Researcher: The target is the molybdopterin synthase sulfur carrier subunit from Chloroflexota: MVTVYIPAALRKFSGDREKVDLELAGGGSLRRVIDLLEKECPGIKEPLMFEGGIHPSIAVFINDVQAAAGIIEQVPEDATVRLLPAMGGGALQGSAPRRSPREAPAT

The starting binder is a nanobody: QVQLVESGGGSVQAGGSLRLSCAASGYTSSIIVIAWFRQAPGKGDERVAVISTRSGATNYADSVKGRFTISQDNAKNTVYLQMNSLKPEDTALYYCASVSRRSAFGGYANWGQGTQVTVSS

This is the structural model for those sequences.
Amino acid sequence: MVTVYIPAALRKFSGDREKVDLELAGGGSLRRVIDLLEKECPGIKEPLMFEGGIHPSIAVFINDVQAAAGIIEQVPEDATVRLLPAMGGGALQGSAPRRSPREAPAT
Amino acid sequence: QVQLVESGGGSVQAGGSLRLSCAASGYTSSIIVIAWFRQAPGKGDERVAVISTRSGATNYADSVKGRFTISQDNAKNTVYLQMNSLKPEDTALYYCASVSRRSAFGGYANWGQGTQVTVSS
């Protein structure tokens, strides 16, 4: 089981879960992990990807080592994957503010 | 820019079924997710179902899994929540919310006003 830690900004897609467990028999690519993550957390793939690669605002760590190869990076079947704001990448372009009091919080 | 309108709520006896609709209008091509939430009297909100309009992936709260089905009809810009085997604890205001591509790192961008579902024993 690969464990993926979800950054707070994306927890609306996981239903407020801080982490999710994914079945990755024999390991696989980070692309495969993101596809499995989309099945578990509908809609999360779109903000993680940019022009066929990992969105520049997201840093990915696999077992505490930053994934330098992008979506082709190999992920062991028992890995911990962390999706974090990229340091030097700056804040994401414009975050949506919370809506009016009649809005239901998602995460 | 995007407006969401729910319909299909009403009163039903336990064991019954209802189908809710969430009709989207405006700049609907920006939508990547539609989710159904419910708020029971005196309780917080619960996300009961979610669908990615891109991949078609779905997820359900444990409390409704196996009883509720979310689906989409992209030609009508409408997402449905089929609710079967309804229980009194399903009584709530049901509303849909959307995530747009631009707001993916923020909150839900648009919220509907809701449709009441009441399940009597």

Where does it sit?

Modeller: In the model, its CDR3 loop lies against the target's helical residues Ala9, Leu10, Lys12, Phe13 and Pro47. CDR1 also meets target Phe13, and CDR2 covers target Glu38 and Pro42. Numbering is sequential along each chain, with no antibody scheme. Structures and outcomes alike are computed, with no assay behind them. Each design is compared with the reference, the best so far, initially the starting nanobody.

Researcher: Binder Gly107, in CDR3, only grazes target Lys12 and Ala96. True or false: Gly107Ala weakens predicted binding.

Modeller: False; it barely shifts, and the reference stays. Alanine still brushes target Lys12, so a methyl group seems to fit without adding anything useful.

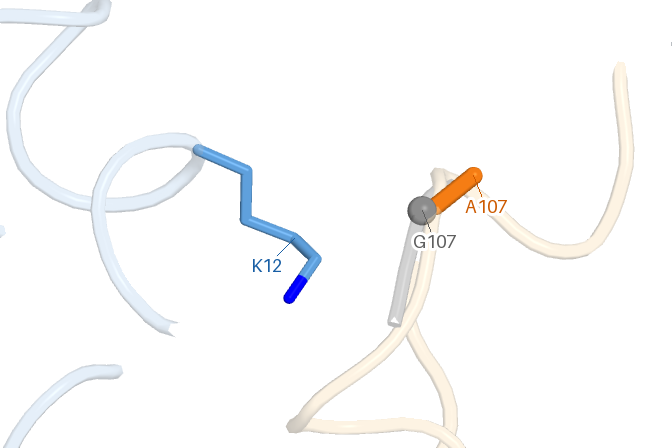
Gly107Ala beside target Lys12, with the old side chain gray, the new one orange and target residues blue. Here and below, any dashes link polar atoms that lie close in one sampled model; the text goes by what most predictions agree on, which may be fewer bonds.

Researcher: In CDR2, binder Ser52 hydrogen-bonds to target Glu38 and rests against Pro42. Is binding gained or reduced with Ser52Phe?

Modeller: Greatly reduced, by prediction. The model cannot place this nanobody with confidence, so new contacts are unknown. Phenylalanine has no hydroxyl for the glutamate and probably needs too much room.

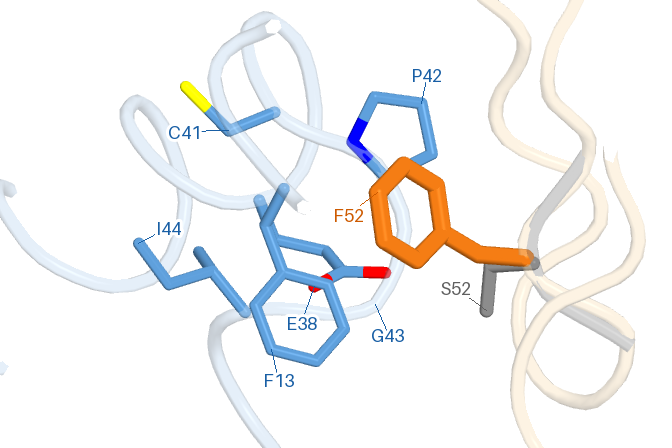
Ser52Phe laid onto the reference pose, near target Glu38, Pro42 and Gly43.

Researcher: Binder Phe105, in CDR3, nestles against target Ala9, Leu10, Pro47 and Leu92. What would you expect Phe105His to do to binding, if anything?

Modeller: Probably weaken it greatly. No reliable pose emerges. Histidine keeps a flat ring, but a smaller, more polar one, which likely suits these nonpolar neighbours poorly.

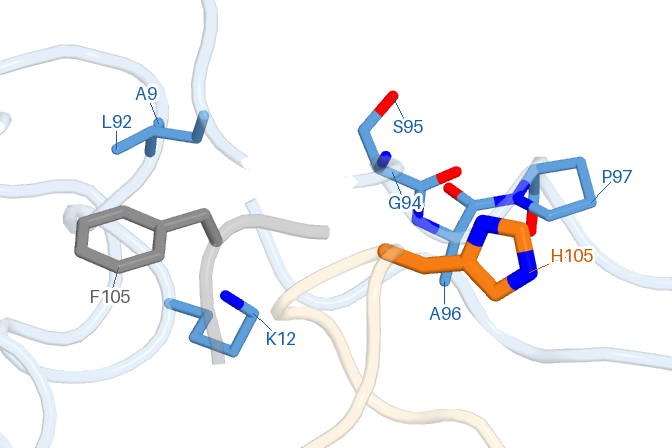
Phe105His overlaid on the reference pose, with target Ala9, Lys12 and Leu92.

Researcher: How does Phe105Ser, replacing the ring on that same nonpolar patch, fare against the reference?

Modeller: Far worse in the prediction, with no trustworthy placement. Serine would leave most of the ring's space empty and offer a hydroxyl to hydrocarbon side chains.

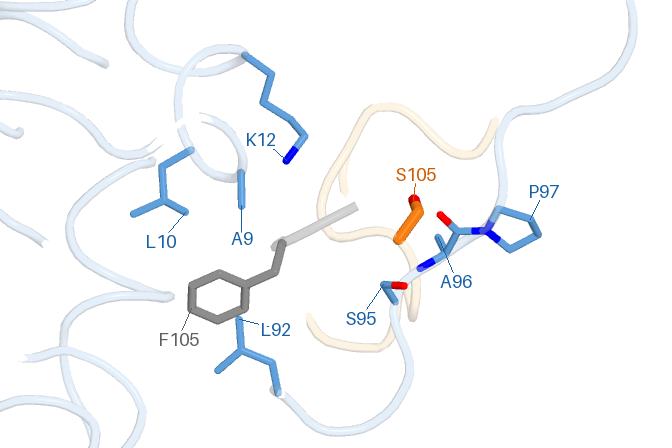
Phe105Ser laid onto the reference pose, near target Ala9, Leu10 and Leu92.

Researcher: Back to binder Ser52 and its hydrogen bond with target Glu38. True or false: Ser52Pro makes a weaker binder.

Modeller: True, much weaker as modelled, and the pose is uncertain. Proline is compact but cannot donate a hydrogen bond, and its ring may also distort the loop.

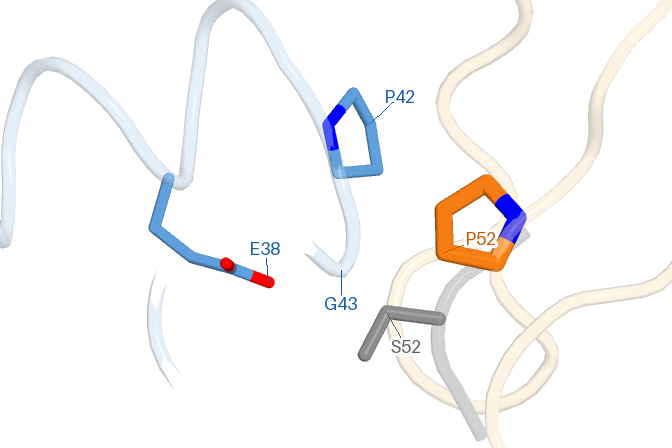
Ser52Pro with target Glu38, Pro42 and Gly43.

Researcher: Binder Phe105 covers the nonpolar patch, Tyr108 leans on target Lys12, and Ala109 has no steady contact. Is binding gained or reduced with Phe105Val/Tyr108Ile/Ala109Phe?

Modeller: Predicted binding is sharply reduced, and no convincing complex forms. Losing two contacting aromatic rings is a plausible cause, but the added bulk at 109 could matter too.

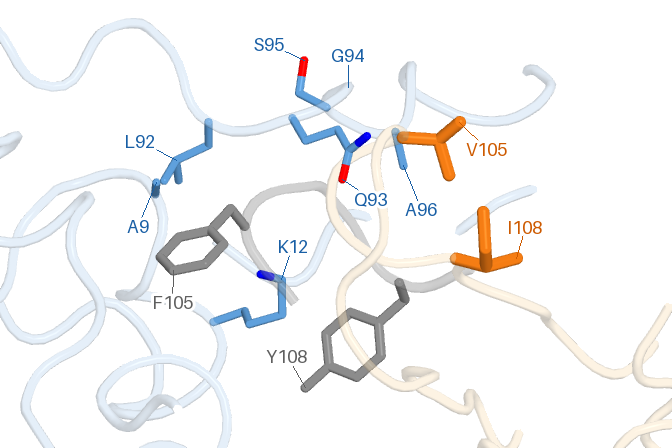
Phe105Val and Tyr108Ile superposed on the reference pose, near target Ala9, Lys12 and Leu92.

Researcher: Binder Ser103 and Gly107 lightly touch target Lys12, on either side of Phe105 and its patch. What would you expect from Ser103Arg/Phe105Asn/Gly107Asp?

Modeller: Probably much weaker binding. The model finds no dependable pose. Two new charges and a polar replacement for the ring arrive together, so this design cannot apportion the loss.

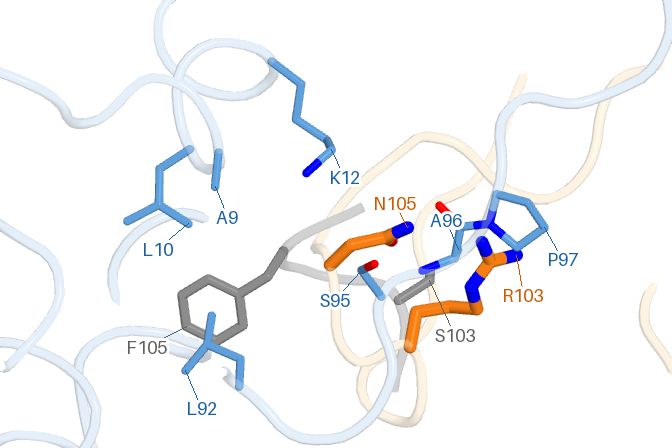
Phe105Asn and Ser103Arg laid onto the reference pose, with target Ala9, Leu10 and Lys12.

Researcher: Binder Ala109, in CDR3, makes no lasting contact with the target. How does Ala109Tyr alone compare with the reference?

Modeller: It is predicted to fare far worse, without a settled pose. The contacts don't explain that. Perhaps a large ring here disturbs the shape of CDR3.

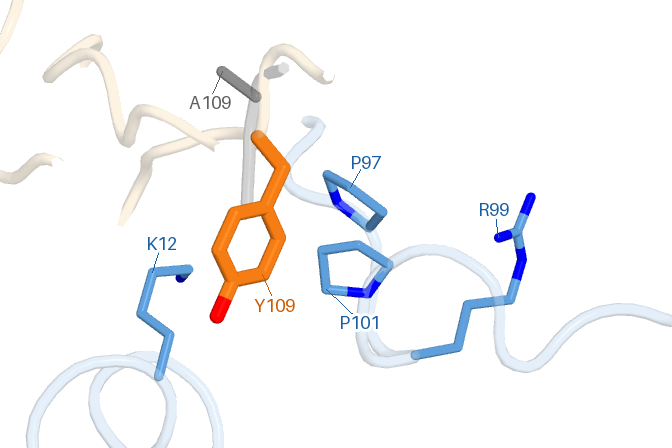
Ala109Tyr with target Lys12, Pro97, Arg99 and Pro101.

Researcher: Binder Ser52 sits against target Glu38 and Pro42. True or false: Ser52His weakens binding.

Modeller: True; the computed loss is large and the placement unreliable. Histidine can donate a hydrogen bond, so that ability alone seems insufficient. The donor probably needs serine's size and reach.

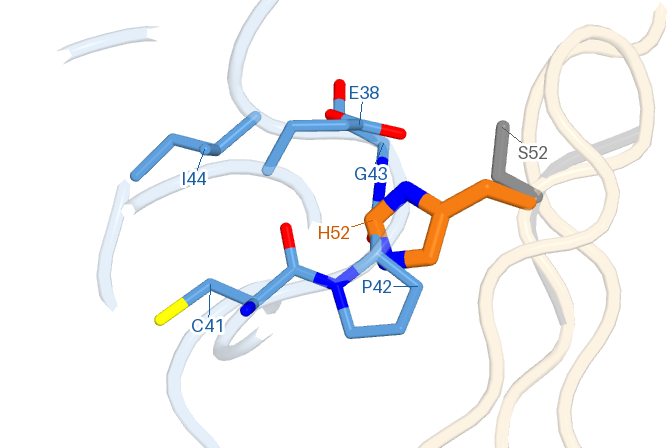
Ser52His overlaid on the reference pose, near target Glu38, Pro42 and Gly43.

Researcher: Binder Ala104 and Gly106 both hydrogen-bond to target Lys12 through their backbones. Ala104 also touches target Pro47, and Tyr108 lies along the lysine. Is binding gained or reduced with Ala104Ser/Gly106Val/Tyr108Asn?

Modeller: Reduced, the model predicts, and the pose is in doubt. Valine may bend the backbone away from the lysine, and asparagine offers less surface than tyrosine, but neither effect is isolated.

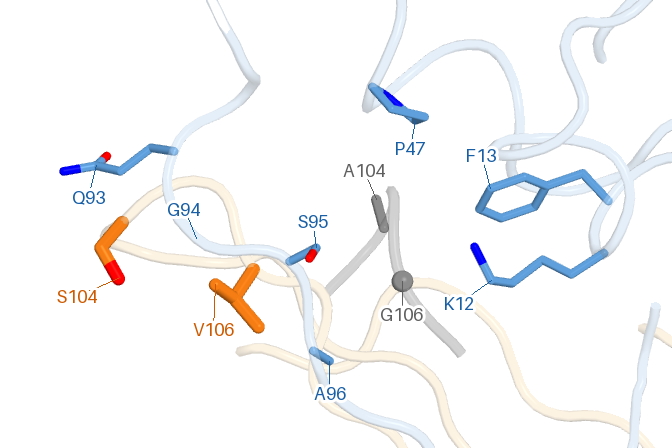
Ala104Ser and Gly106Val laid onto the reference pose, with target Lys12, Phe13 and Pro47.

Researcher: What would you expect Ser52Val to do, in place of the binder's serine that bonds to target Glu38?

Modeller: Probably weaken binding severely. There is no credible pose. Even a modest side chain does poorly, which suggests that the hydroxyl matters, though valine's branching could also crowd the site.

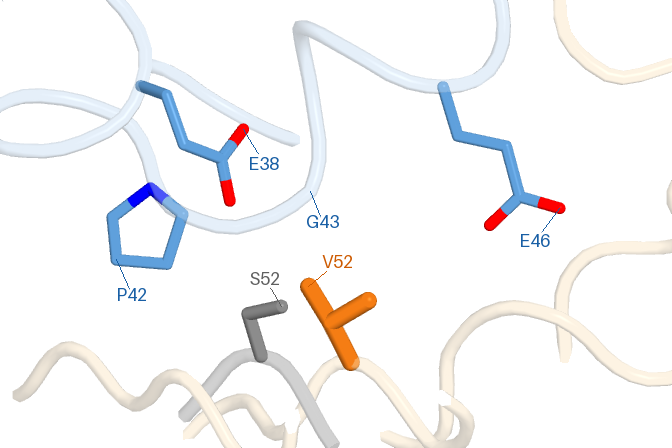
Ser52Val near target Glu38, Pro42, Gly43 and Glu46.

Researcher: Binder Val50, in CDR2, touches target Pro42. How does Val50Leu fare against the reference?

Modeller: Worse, by prediction, with no secure placement. Both side chains are nonpolar, so shape is the likely issue: leucine reaches farther and may push against the proline.

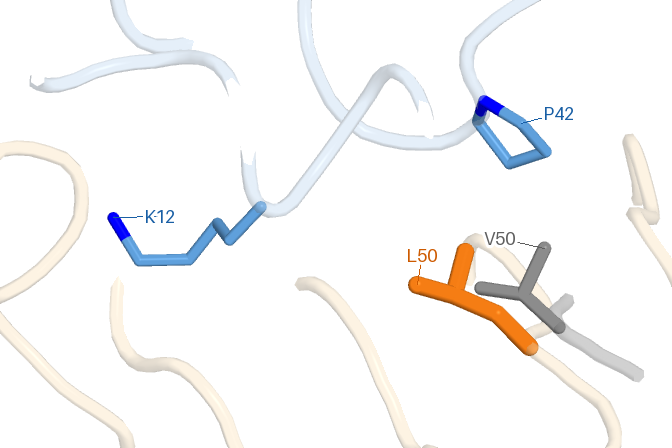
Val50Leu with target Lys12 and Pro42.

Researcher: Binder Ile32, in CDR1, contacts target Phe13 and Glu46, while Ser52 and Ser55 both hydrogen-bond to target Glu38. True or false: Ile32Met/Ser52Asp/Ser55Tyr makes a weaker binder.

Modeller: True, far weaker in the model, which gives no firm pose. Both serines go, and aspartate would put a negative charge beside the glutamate. That could suffice, though the mutations are not separated.

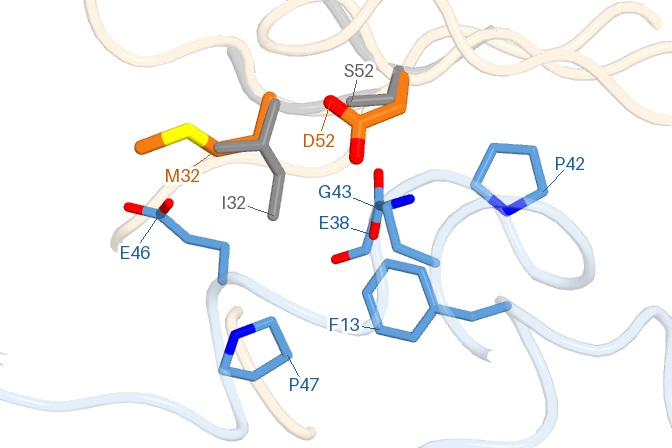
Ile32Met and Ser52Asp superposed on the reference pose, near target Phe13, Glu38 and Glu46.

Researcher: Binder Gly107 just skims target Lys12 and Ala96. Is binding gained or reduced with Gly107Trp?

Modeller: Heavily reduced, as computed, and the complex is poorly defined. Since alanine is tolerated, the likely problem is tryptophan's bulk rather than a strict need for glycine.

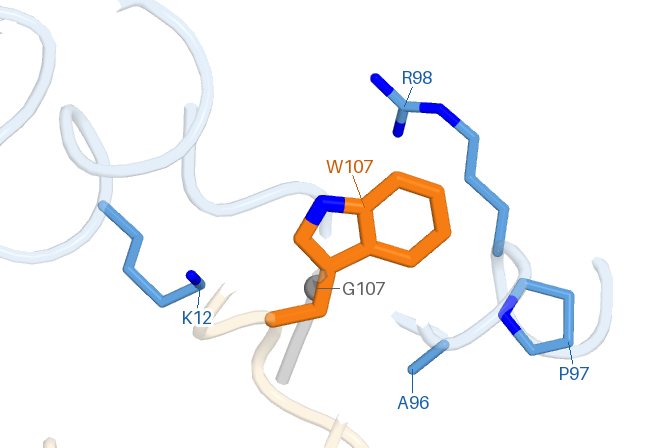
Gly107Trp laid onto the reference pose, with target Lys12, Ala96 and Pro97.

Researcher: What would you expect from Phe105Asn alone, replacing the binder's ring against target Ala9, Leu10, Pro47 and Leu92?

Modeller: Probably a large loss of binding, with no dependable pose. A small polar amide seems as ill suited as serine. This mutation would be enough to account for the earlier Ser103Arg/Phe105Asn/Gly107Asp result.

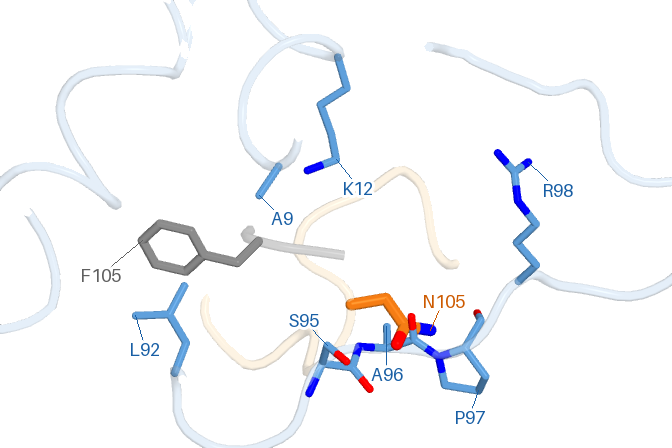
Phe105Asn overlaid on the reference pose, near target Ala9, Lys12 and Leu92.

Researcher: Binder Val33, in CDR1, rests on target Phe13. How does Val33Leu compare with the reference?

Modeller: It is predicted to fare better and becomes the reference. Leucine keeps target Phe13 and also reaches Pro42, probably filling spare room between them. Binder framework residues Gln39 and Leu93 also gain contact with target Arg102. The same substitution hurts at position 50, so the available space seems decisive.

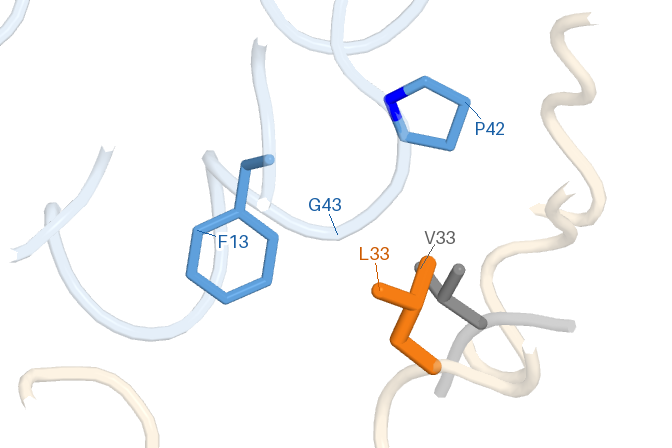
Val33Leu with target Phe13, Pro42 and Gly43.

Researcher: With Leu33 in place, binder Ala57 in CDR2 touches target Pro42. True or false: Ala57Tyr weakens binding.

Modeller: False; predicted binding strengthens, and this becomes the reference. Tyrosine keeps target Pro42 and adds Glu38 and Lys39. Its ring probably lies against the proline and the hydrocarbon stems of those charged side chains. Elsewhere, binder Trp111 trades target Ser100 for Pro97.

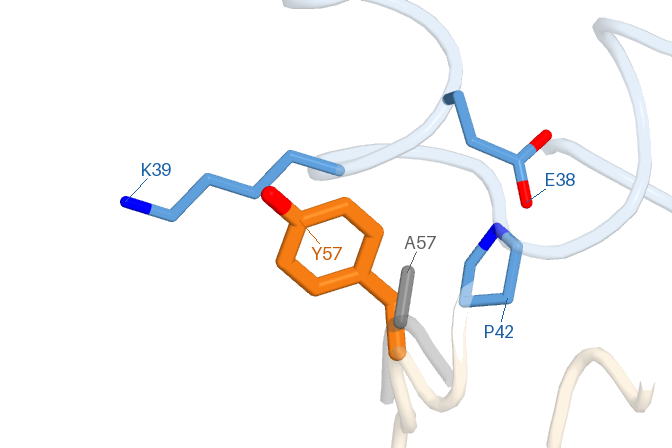
Ala57Tyr with target Glu38, Lys39 and Pro42.

Researcher: In this reference, binder Phe105 contacts target Ala9, Leu10, Pro47 and Ile58, while binder Ile34 and Ser100 have no steady contacts. Is binding gained or reduced with Ile34Met/Ser100Thr/Phe105Trp?

Modeller: Gained, by prediction, so all three are kept. Tryptophan retains those neighbours and adds target Pro7, Pro85 and Leu92, while binder Trp111 shifts from target Pro97 to Arg98. The larger ring plausibly covers the patch more fully. Binder Met34 and Thr100 still lack steady contacts but might shape the loops, so the credit cannot go to tryptophan alone.

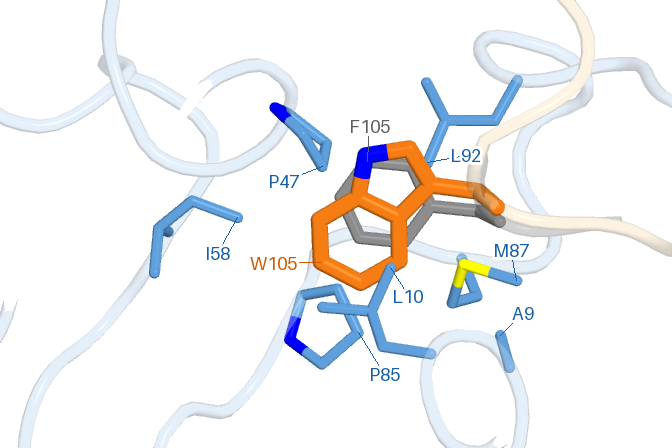
Phe105Trp with target Ala9, Leu10, Pro47, Ile58, Pro85 and Leu92.

Researcher: Which design is best overall?

Modeller: That one, carrying Val33Leu/Ile34Met/Ala57Tyr/Ser100Thr/Phe105Trp. It has a confidently modelled interface and is predicted to bind far better than the start. Its sequence is: QVQLVESGGGSVQAGGSLRLSCAASGYTSSIILMAWFRQAPGKGDERVAVISTRSGYTNYADSVKGRFTISQDNAKNTVYLQMNSLKPEDTALYYCASVTRRSAWGGYANWGQGTQVTVSS

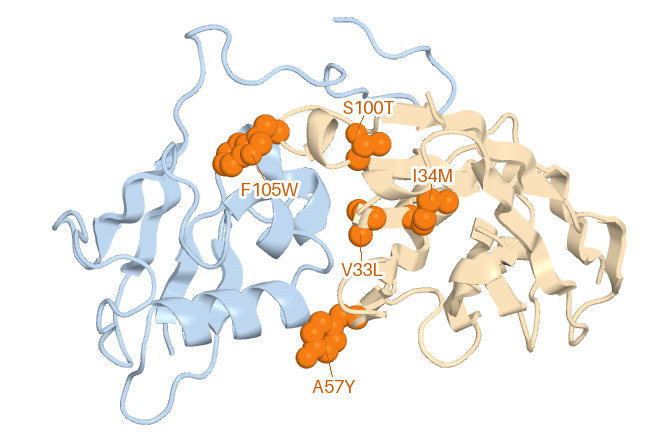
The final complex, with the target pale blue, the binder pale orange and side chains that differ from the start as orange spheres.

Researcher: What does this target want from a binder?

Modeller: The predictions favor a large, mostly nonpolar aromatic at binder position 105, over the patch around target Ala9, Leu10 and Pro47. Around target Pro42, they favor leucine at binder 33, valine at 50 and tyrosine at 57. Serine is favored at 52, sharing target Glu38 with binder Ser55.

The best model also holds target Lys12 with binder Arg47, Tyr108 and the backbones of Ala104 and Gly106, and pairs target Glu46 with binder Arg54 and Arg101 in salt bridges, though none of these binder residues is varied alone.

The predictions argue against small or polar residues at 105, replacing Ser52, lengthening Val50, and large rings at 107 or 109. Extra bulk appears to pay where it extends an existing nonpolar contact into free space.